The binder covers a shallow patch of aromatic and charged side chains on its target, a phosphatidylinositol 3-kinase regulatory subunit alpha-like protein from Percomorphaceae, a group of fishes. All structures and outcomes here are computed, so real binding may differ.

Target: MSSEGFQYRALYDYKKEREEDIDLHVGDMLLVSKGALLALGCSNGAEERPSEIGWLPGFNETTQEKGDFPGTYVEFVGRKRMSPPTPKPRPARPPSAASARTDSESEGE

Starting 65-residue minibinder: PPRLPSERVIAHPLRHLARQIPGLSYEENMARIRRYMARKGLLRAPAQAELAMRVARKVLREMAQ

A model of the two together, with the target as the first chain:
Amino acid sequence: MSSEGFQYRALYDYKKEREEDIDLHVGDMLLVSKGALLALGCSNGAEERPSEIGWLPGFNETTQEKGDFPGTYVEFVGRKRMSPPTPKPRPARPPSAASARTDSESEGE
Amino acid sequence: PPRLPSERVIAHPLRHLARQIPGLSYEENMARIRRYMARKGLLRAPAQAELAMRVARKVLREMAQ
């Protein structure tokens, strides 16, 4: 049985300052469970806005990292049914270059 | 245990907001900032509202220089 979460989008870059933090880059998608927000008093279940918070615990779906991030650096985008808790395994090596972030340098050098 | 927001974490979004429209007066920028902070819930708890307002005034004073 899956639970519901809230999805946010990062508005600003954030470089982690503590070991339990995660980095954010503009456009990253974050997922925070409904239970975590209710426990922090940041949501009453009917409102999906961050309130009276400095830090949210969650999962950066773009980078596959779990940790804390500043709630004032994100905006709410929607509700999401949470998948099984197994994070996607990291590849043993990074994939080929041109992971869609670069200005498409051809790898055919 | 709650980790309180630092002045930096409050101030950074406010600087971005104040820079969106150059040439606005202090009062115009403060009105925009107050609306933003209310939407984010930064003005609900008295101690947090006092901190947020102090940071907002500091940001606008620095940008008016």

Each round makes replacements in the incumbent, the best binder so far.

We begin with binder L4, which grazes target W55, and P13, which rests on target Y12, T72 and Y73 from the first helix. Can L4→R + P13→N be regarded as beneficial for binding?

Prediction: No, it is strongly detrimental. The model cannot place the variant reliably. Losing proline's ring against the tyrosines may be responsible, though either replacement could contribute.

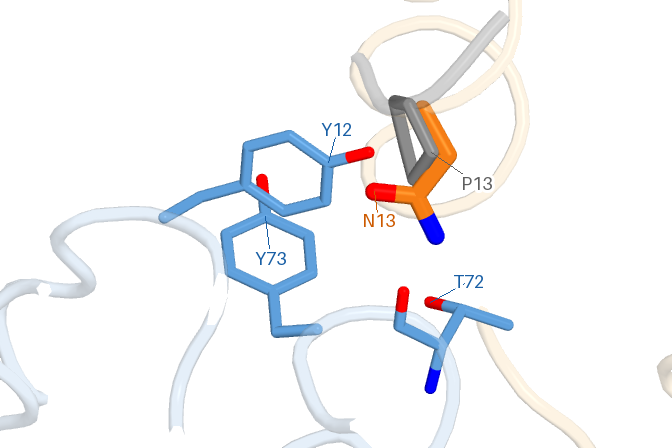
P13→N near target Y12, T72 and Y73, with the old side chain gray, the new one orange and target residues blue. Only one of the repeated predictions is pictured each time, with dashes for its possible hydrogen bonds; the discussion ignores those that don't recur across predictions.

Binder R3, in the opening loop, forms a salt bridge with target D21 and lies against W55 and the like-charged R18. Is R3→I predicted to strengthen or weaken binding?

Prediction: Weaken it greatly, leaving no dependable pose. Arginine's flat, charged tip can both lie on an aromatic ring and pair with a carboxylate, a combination isoleucine lacks and this site probably needs.

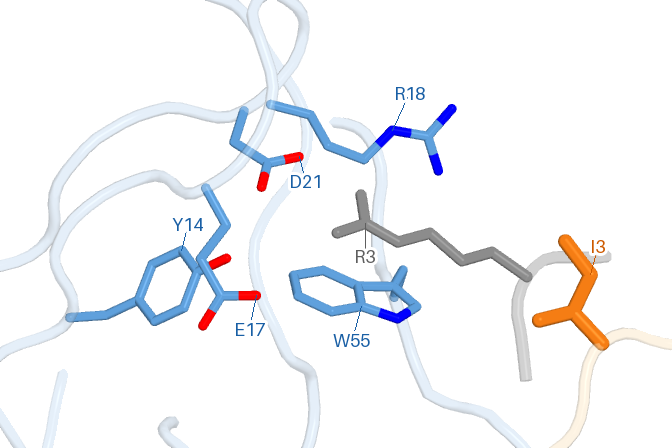
R3→I near target R18, D21 and W55.

Besides R3's hold on target D21 and W55, binder H16 leans on target Y12, and second-helix Y36 brushes target T72. Will R3→Q + H16→R + Y36→L let the binder engage more strongly?

Prediction: No, less strongly, and its placement is uncertain. Glutamine cannot make the salt bridge, a plausible cause among these changes.

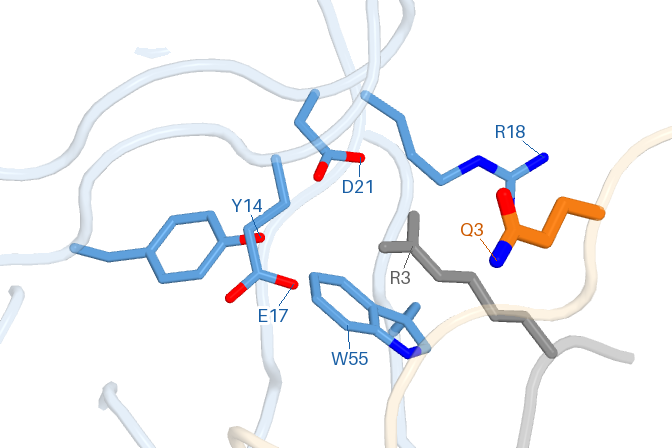
R3→Q near target R18, D21 and W55.

First-helix V9 nestles against target W55, P70 and Y73, with a backbone hydrogen bond to T72. Binder P13 meets the target's tyrosines, and loop residue R44 skims target S51. Is V9→A + P13→Y + R44→Y beneficial?

Prediction: No, it is very detrimental, with no clear docking arrangement. Alanine may underfill the aromatic surface, while tyrosine may crowd it.

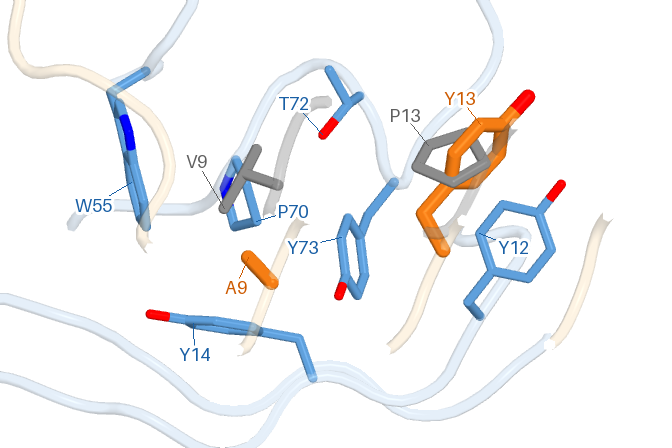
V9→A and P13→Y near target Y12, W55, P70 and Y73.

Binder H12, P13 and H16 all contact target Y12, and the first two also reach Y73. Does H12→F + P13→L + H16→Y strengthen or weaken predicted binding?

Prediction: It weakens it sharply, and no trustworthy complex emerges. Larger hydrophobic groups may fit this face poorly, but their individual effects cannot be separated.

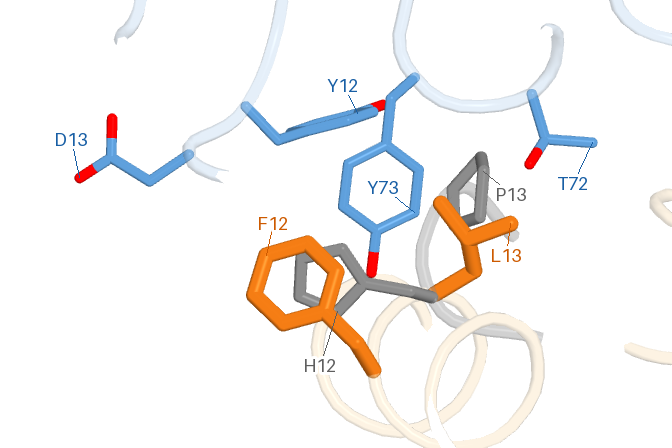
P13→L and H12→F near target Y12, T72 and Y73.

On the binder's second helix, Y36 and R39 lightly touch target T72 and R49, respectively. Loop residue L42 presses on target T72. Will Y36→D + R39→D + L42→S give stronger engagement?

Prediction: Yes, much stronger, and all three carry forward. Neither aspartate holds a steady contact, and S42 only grazes target T72. Binder V9's backbone hydrogen bond moves from target T72 to Y73, H12 leaves target Y12 and bonds to the backbone of D13, and P13 loses target T72. Binder K40 gains a backbone hydrogen bond with target S51. Less bulk or less positive charge may let the binder settle differently, but no single replacement can take the credit.

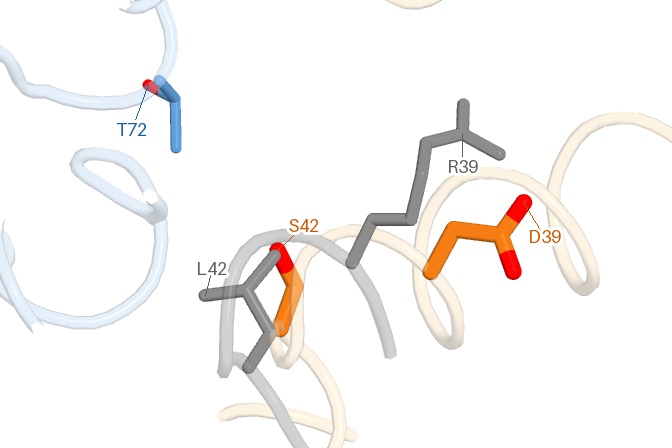
R39→D and L42→S with target T72.

In the new incumbent, first-helix R8 brushes target E17 and Y73, while S42 sits lightly on target T72. Can R8→L + S42→T be considered beneficial?

Prediction: No, it is highly detrimental, and the pose becomes unreliable. Such light contacts explain little, although leucine gives up a possible attraction to target E17.

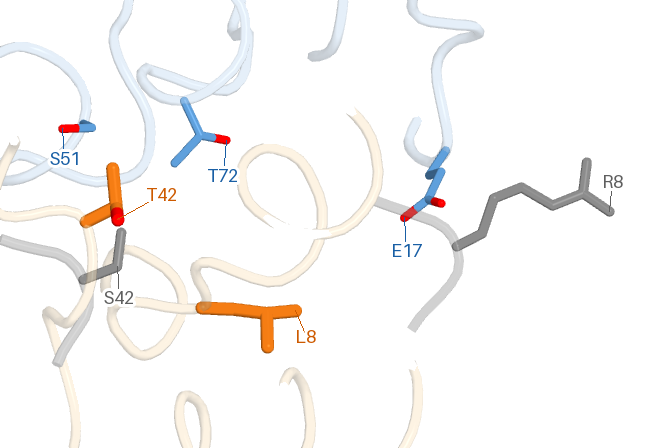
R8→L and S42→T near target E17, S51 and T72.

Binder K40, on the second helix, rests on target S51 and makes a backbone hydrogen bond there, while R44 skims target E52. Is K40→H + R44→H expected to strengthen or weaken binding?

Prediction: Weaken it considerably, with no convincing placement. Shorter, mostly neutral histidines may suit this acidic edge less well than flexible, positive side chains.

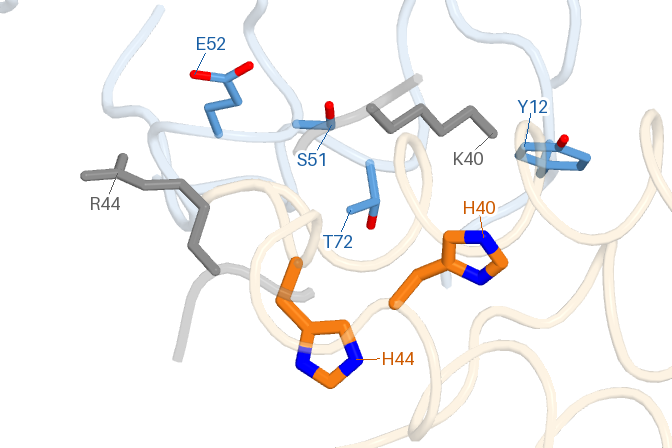
K40→H and R44→H near target S51 and E52.

Binder loop residues P5 and R44 make only glancing contact, with target W55 and E52, respectively. Will P5→A + R44→Y let the binder engage more strongly?

Prediction: No, less strongly. A5 still grazes target W55, Y44 lies against target G54 and W55 and hydrogen-bonds to T72, and binder L43 also meets target T72. These added contacts do not explain the decline.

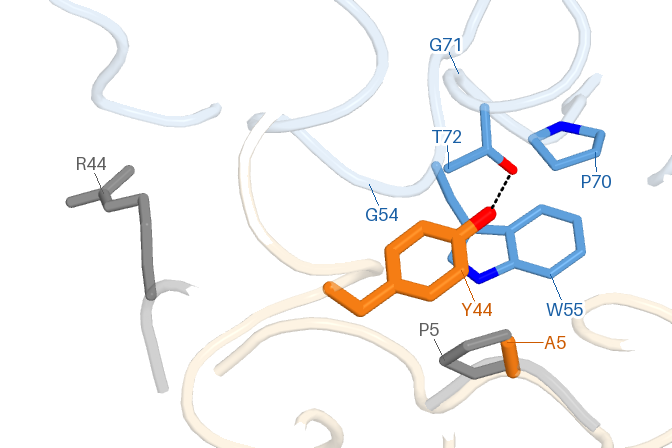
R44→Y and P5→A near target G54, W55 and T72.

Binder H12 hydrogen-bonds to the backbone of target D13 and leans on Y73. Is H12→T beneficial?

Prediction: Yes, it is beneficial, and T12 joins the incumbent. Threonine fits against target Y12 and Y73 and hydrogen-bonds to Y73, while binder R8 gains a backbone hydrogen bond to that same tyrosine. A compact side chain offering both a methyl and a hydroxyl seems well matched to this spot.

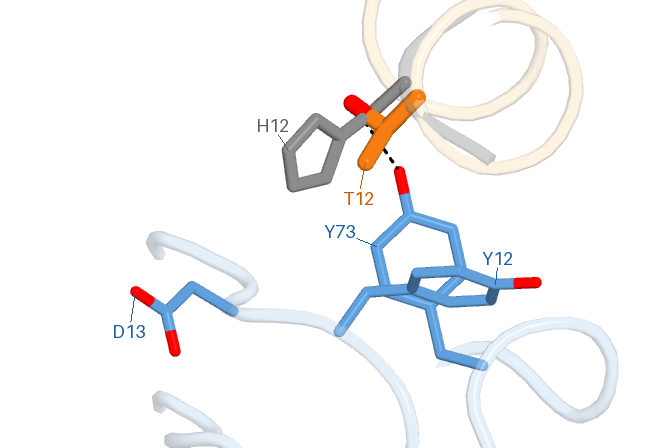
H12→T near target Y12, D13 and Y73.

Binder R8 now has a salt bridge to target E17, and both R8 and T12 hydrogen-bond to target Y73. Does R8→E + T12→D strengthen or weaken predicted binding?

Prediction: It weakens it severely, leaving the docking unresolved. The new carboxylates are probably unwelcome near target E17 and D13.

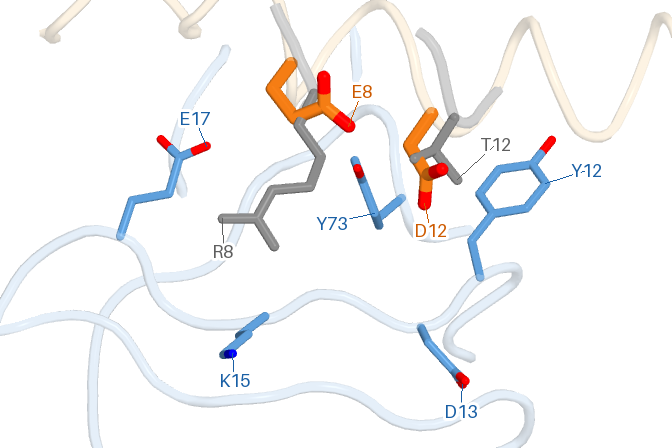
T12→D and R8→E near target D13, E17 and Y73.

Binder R3 pairs with target D21 and has a backbone hydrogen bond to W55, which binder L4 brushes. V9 sits against target Y14, P70 and Y73. Will R3→F + L4→M + V9→K give stronger engagement?

Prediction: No, far weaker, without a credible pose. Losing the salt bridge and putting a charge among the rings could each be costly.

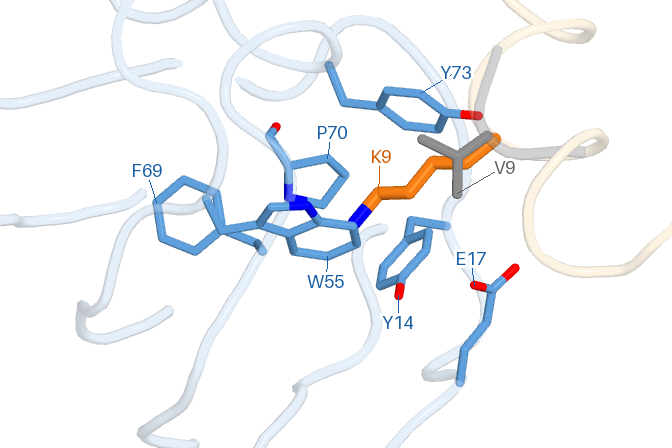
V9→K near target Y14, W55, P70 and Y73.

Binder V9, T12 and P13 surround target Y73, with V9 also meeting target Y14 and the other two meeting target Y12. Can V9→L + T12→S + P13→I be regarded as beneficial?

Prediction: No, it is strongly detrimental, and the model finds no reliable fit. The chemistry changes little, which suggests that shape matters on this face.

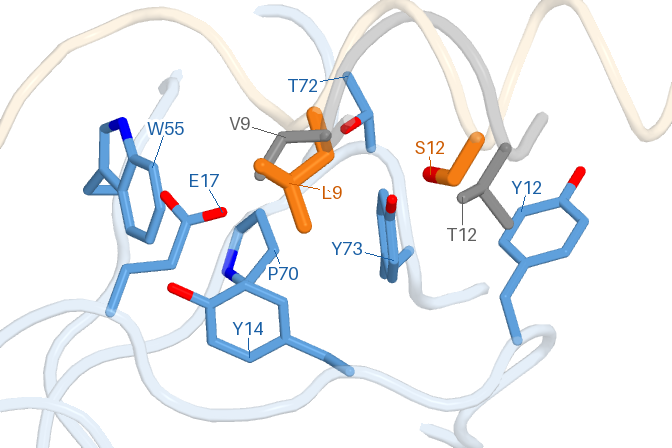
V9→L and T12→S near target Y12, Y14 and Y73.

In the opening loop, R3 spans target R18, D21 and W55, while P5 just reaches target W55. Is R3→A + P5→Q predicted to strengthen or weaken binding?

Prediction: Weaken it greatly, with the binder's position left in doubt. Alanine removes arginine's side-chain contacts, and losing proline may loosen the loop.

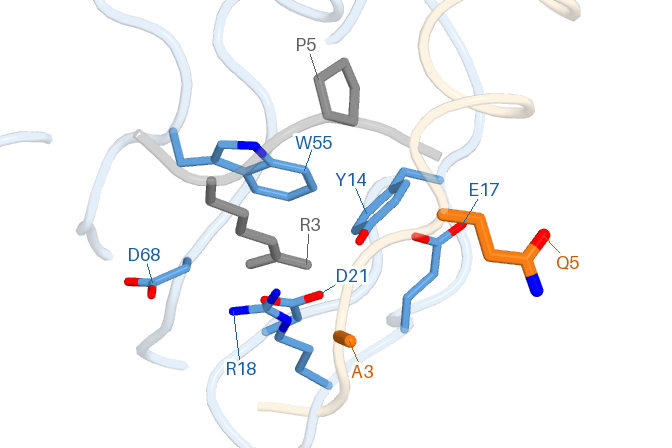
R3→A and P5→Q near target R18, D21 and W55.

Alongside R3's salt bridge to target D21, loop residue S6 hydrogen-bonds to target E17, and P13 rests on target Y12 and Y73. Will R3→K + S6→T + P13→V let the binder engage more strongly?

Prediction: No, much less strongly, and no pose is well supported. Lysine keeps the charge but lacks arginine's flat tip. That may matter, though the other replacements cloud the comparison.

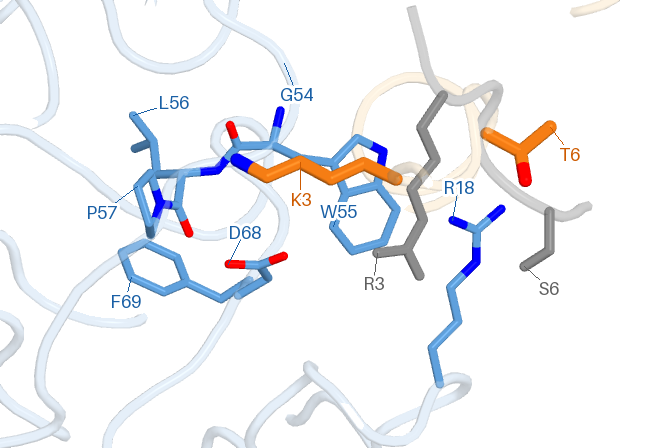
R3→K and S6→T near target R18, W55 and D68.

Binder D36, on the second helix, and V55, on the third, have no steady target contacts. Is D36→F + V55→T beneficial?

Prediction: Yes, it is beneficial, and both are kept. F36 lightly touches target Y12, while T55 makes no lasting contact. So small a change in contacts does not clearly explain the gain, which may arise within the binder.

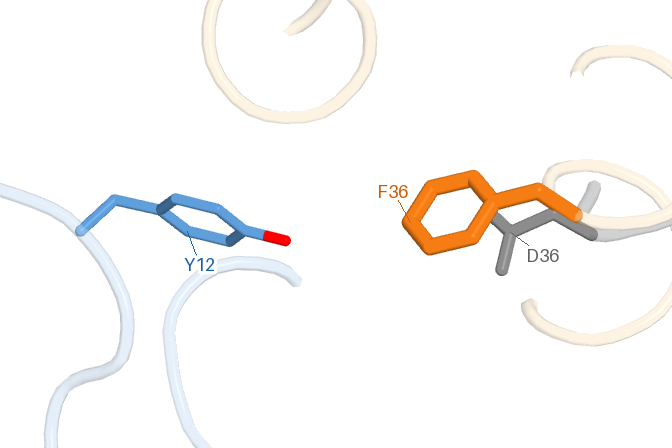
D36→F near target Y12.

This incumbent is the overall best, with a confidently modelled interface and far better predicted binding than the start. Its net replacements are H12→T + Y36→F + R39→D + L42→S + V55→T.

Final binder: PPRLPSERVIATPLRHLARQIPGLSYEENMARIRRFMADKGSLRAPAQAELAMRTARKVLREMAQ

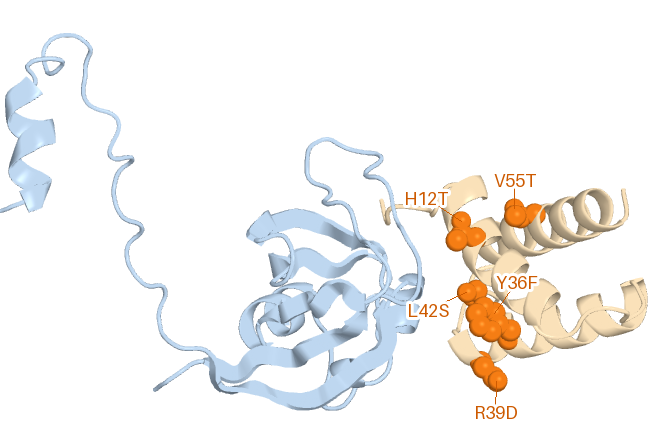
The final complex, with the target pale blue, the binder pale orange and side chains that differ from the start as orange spheres.

For this target, the predictions favor arginine at binder position 3, lying against target W55 and paired with D21. They favor compact side chains on the first helix: V9 against target Y14, W55 and Y73, then T12 and P13 against target Y12 and Y73. Around this core, binder S6 and R8 give target E17 a hydrogen bond and a positive partner, H16 covers target Y12, and K40 meets target S51.

Only positions 3 and 12 were changed alone, so the other preferences are less certain. The predictions argue against giving up binder R3, resizing V9 or P13, or placing acids at binder positions 8 and 12. The more promising room for change lies at the margins, around binder positions 36, 39 and 42, though extra contacts alone do not guarantee better predicted binding.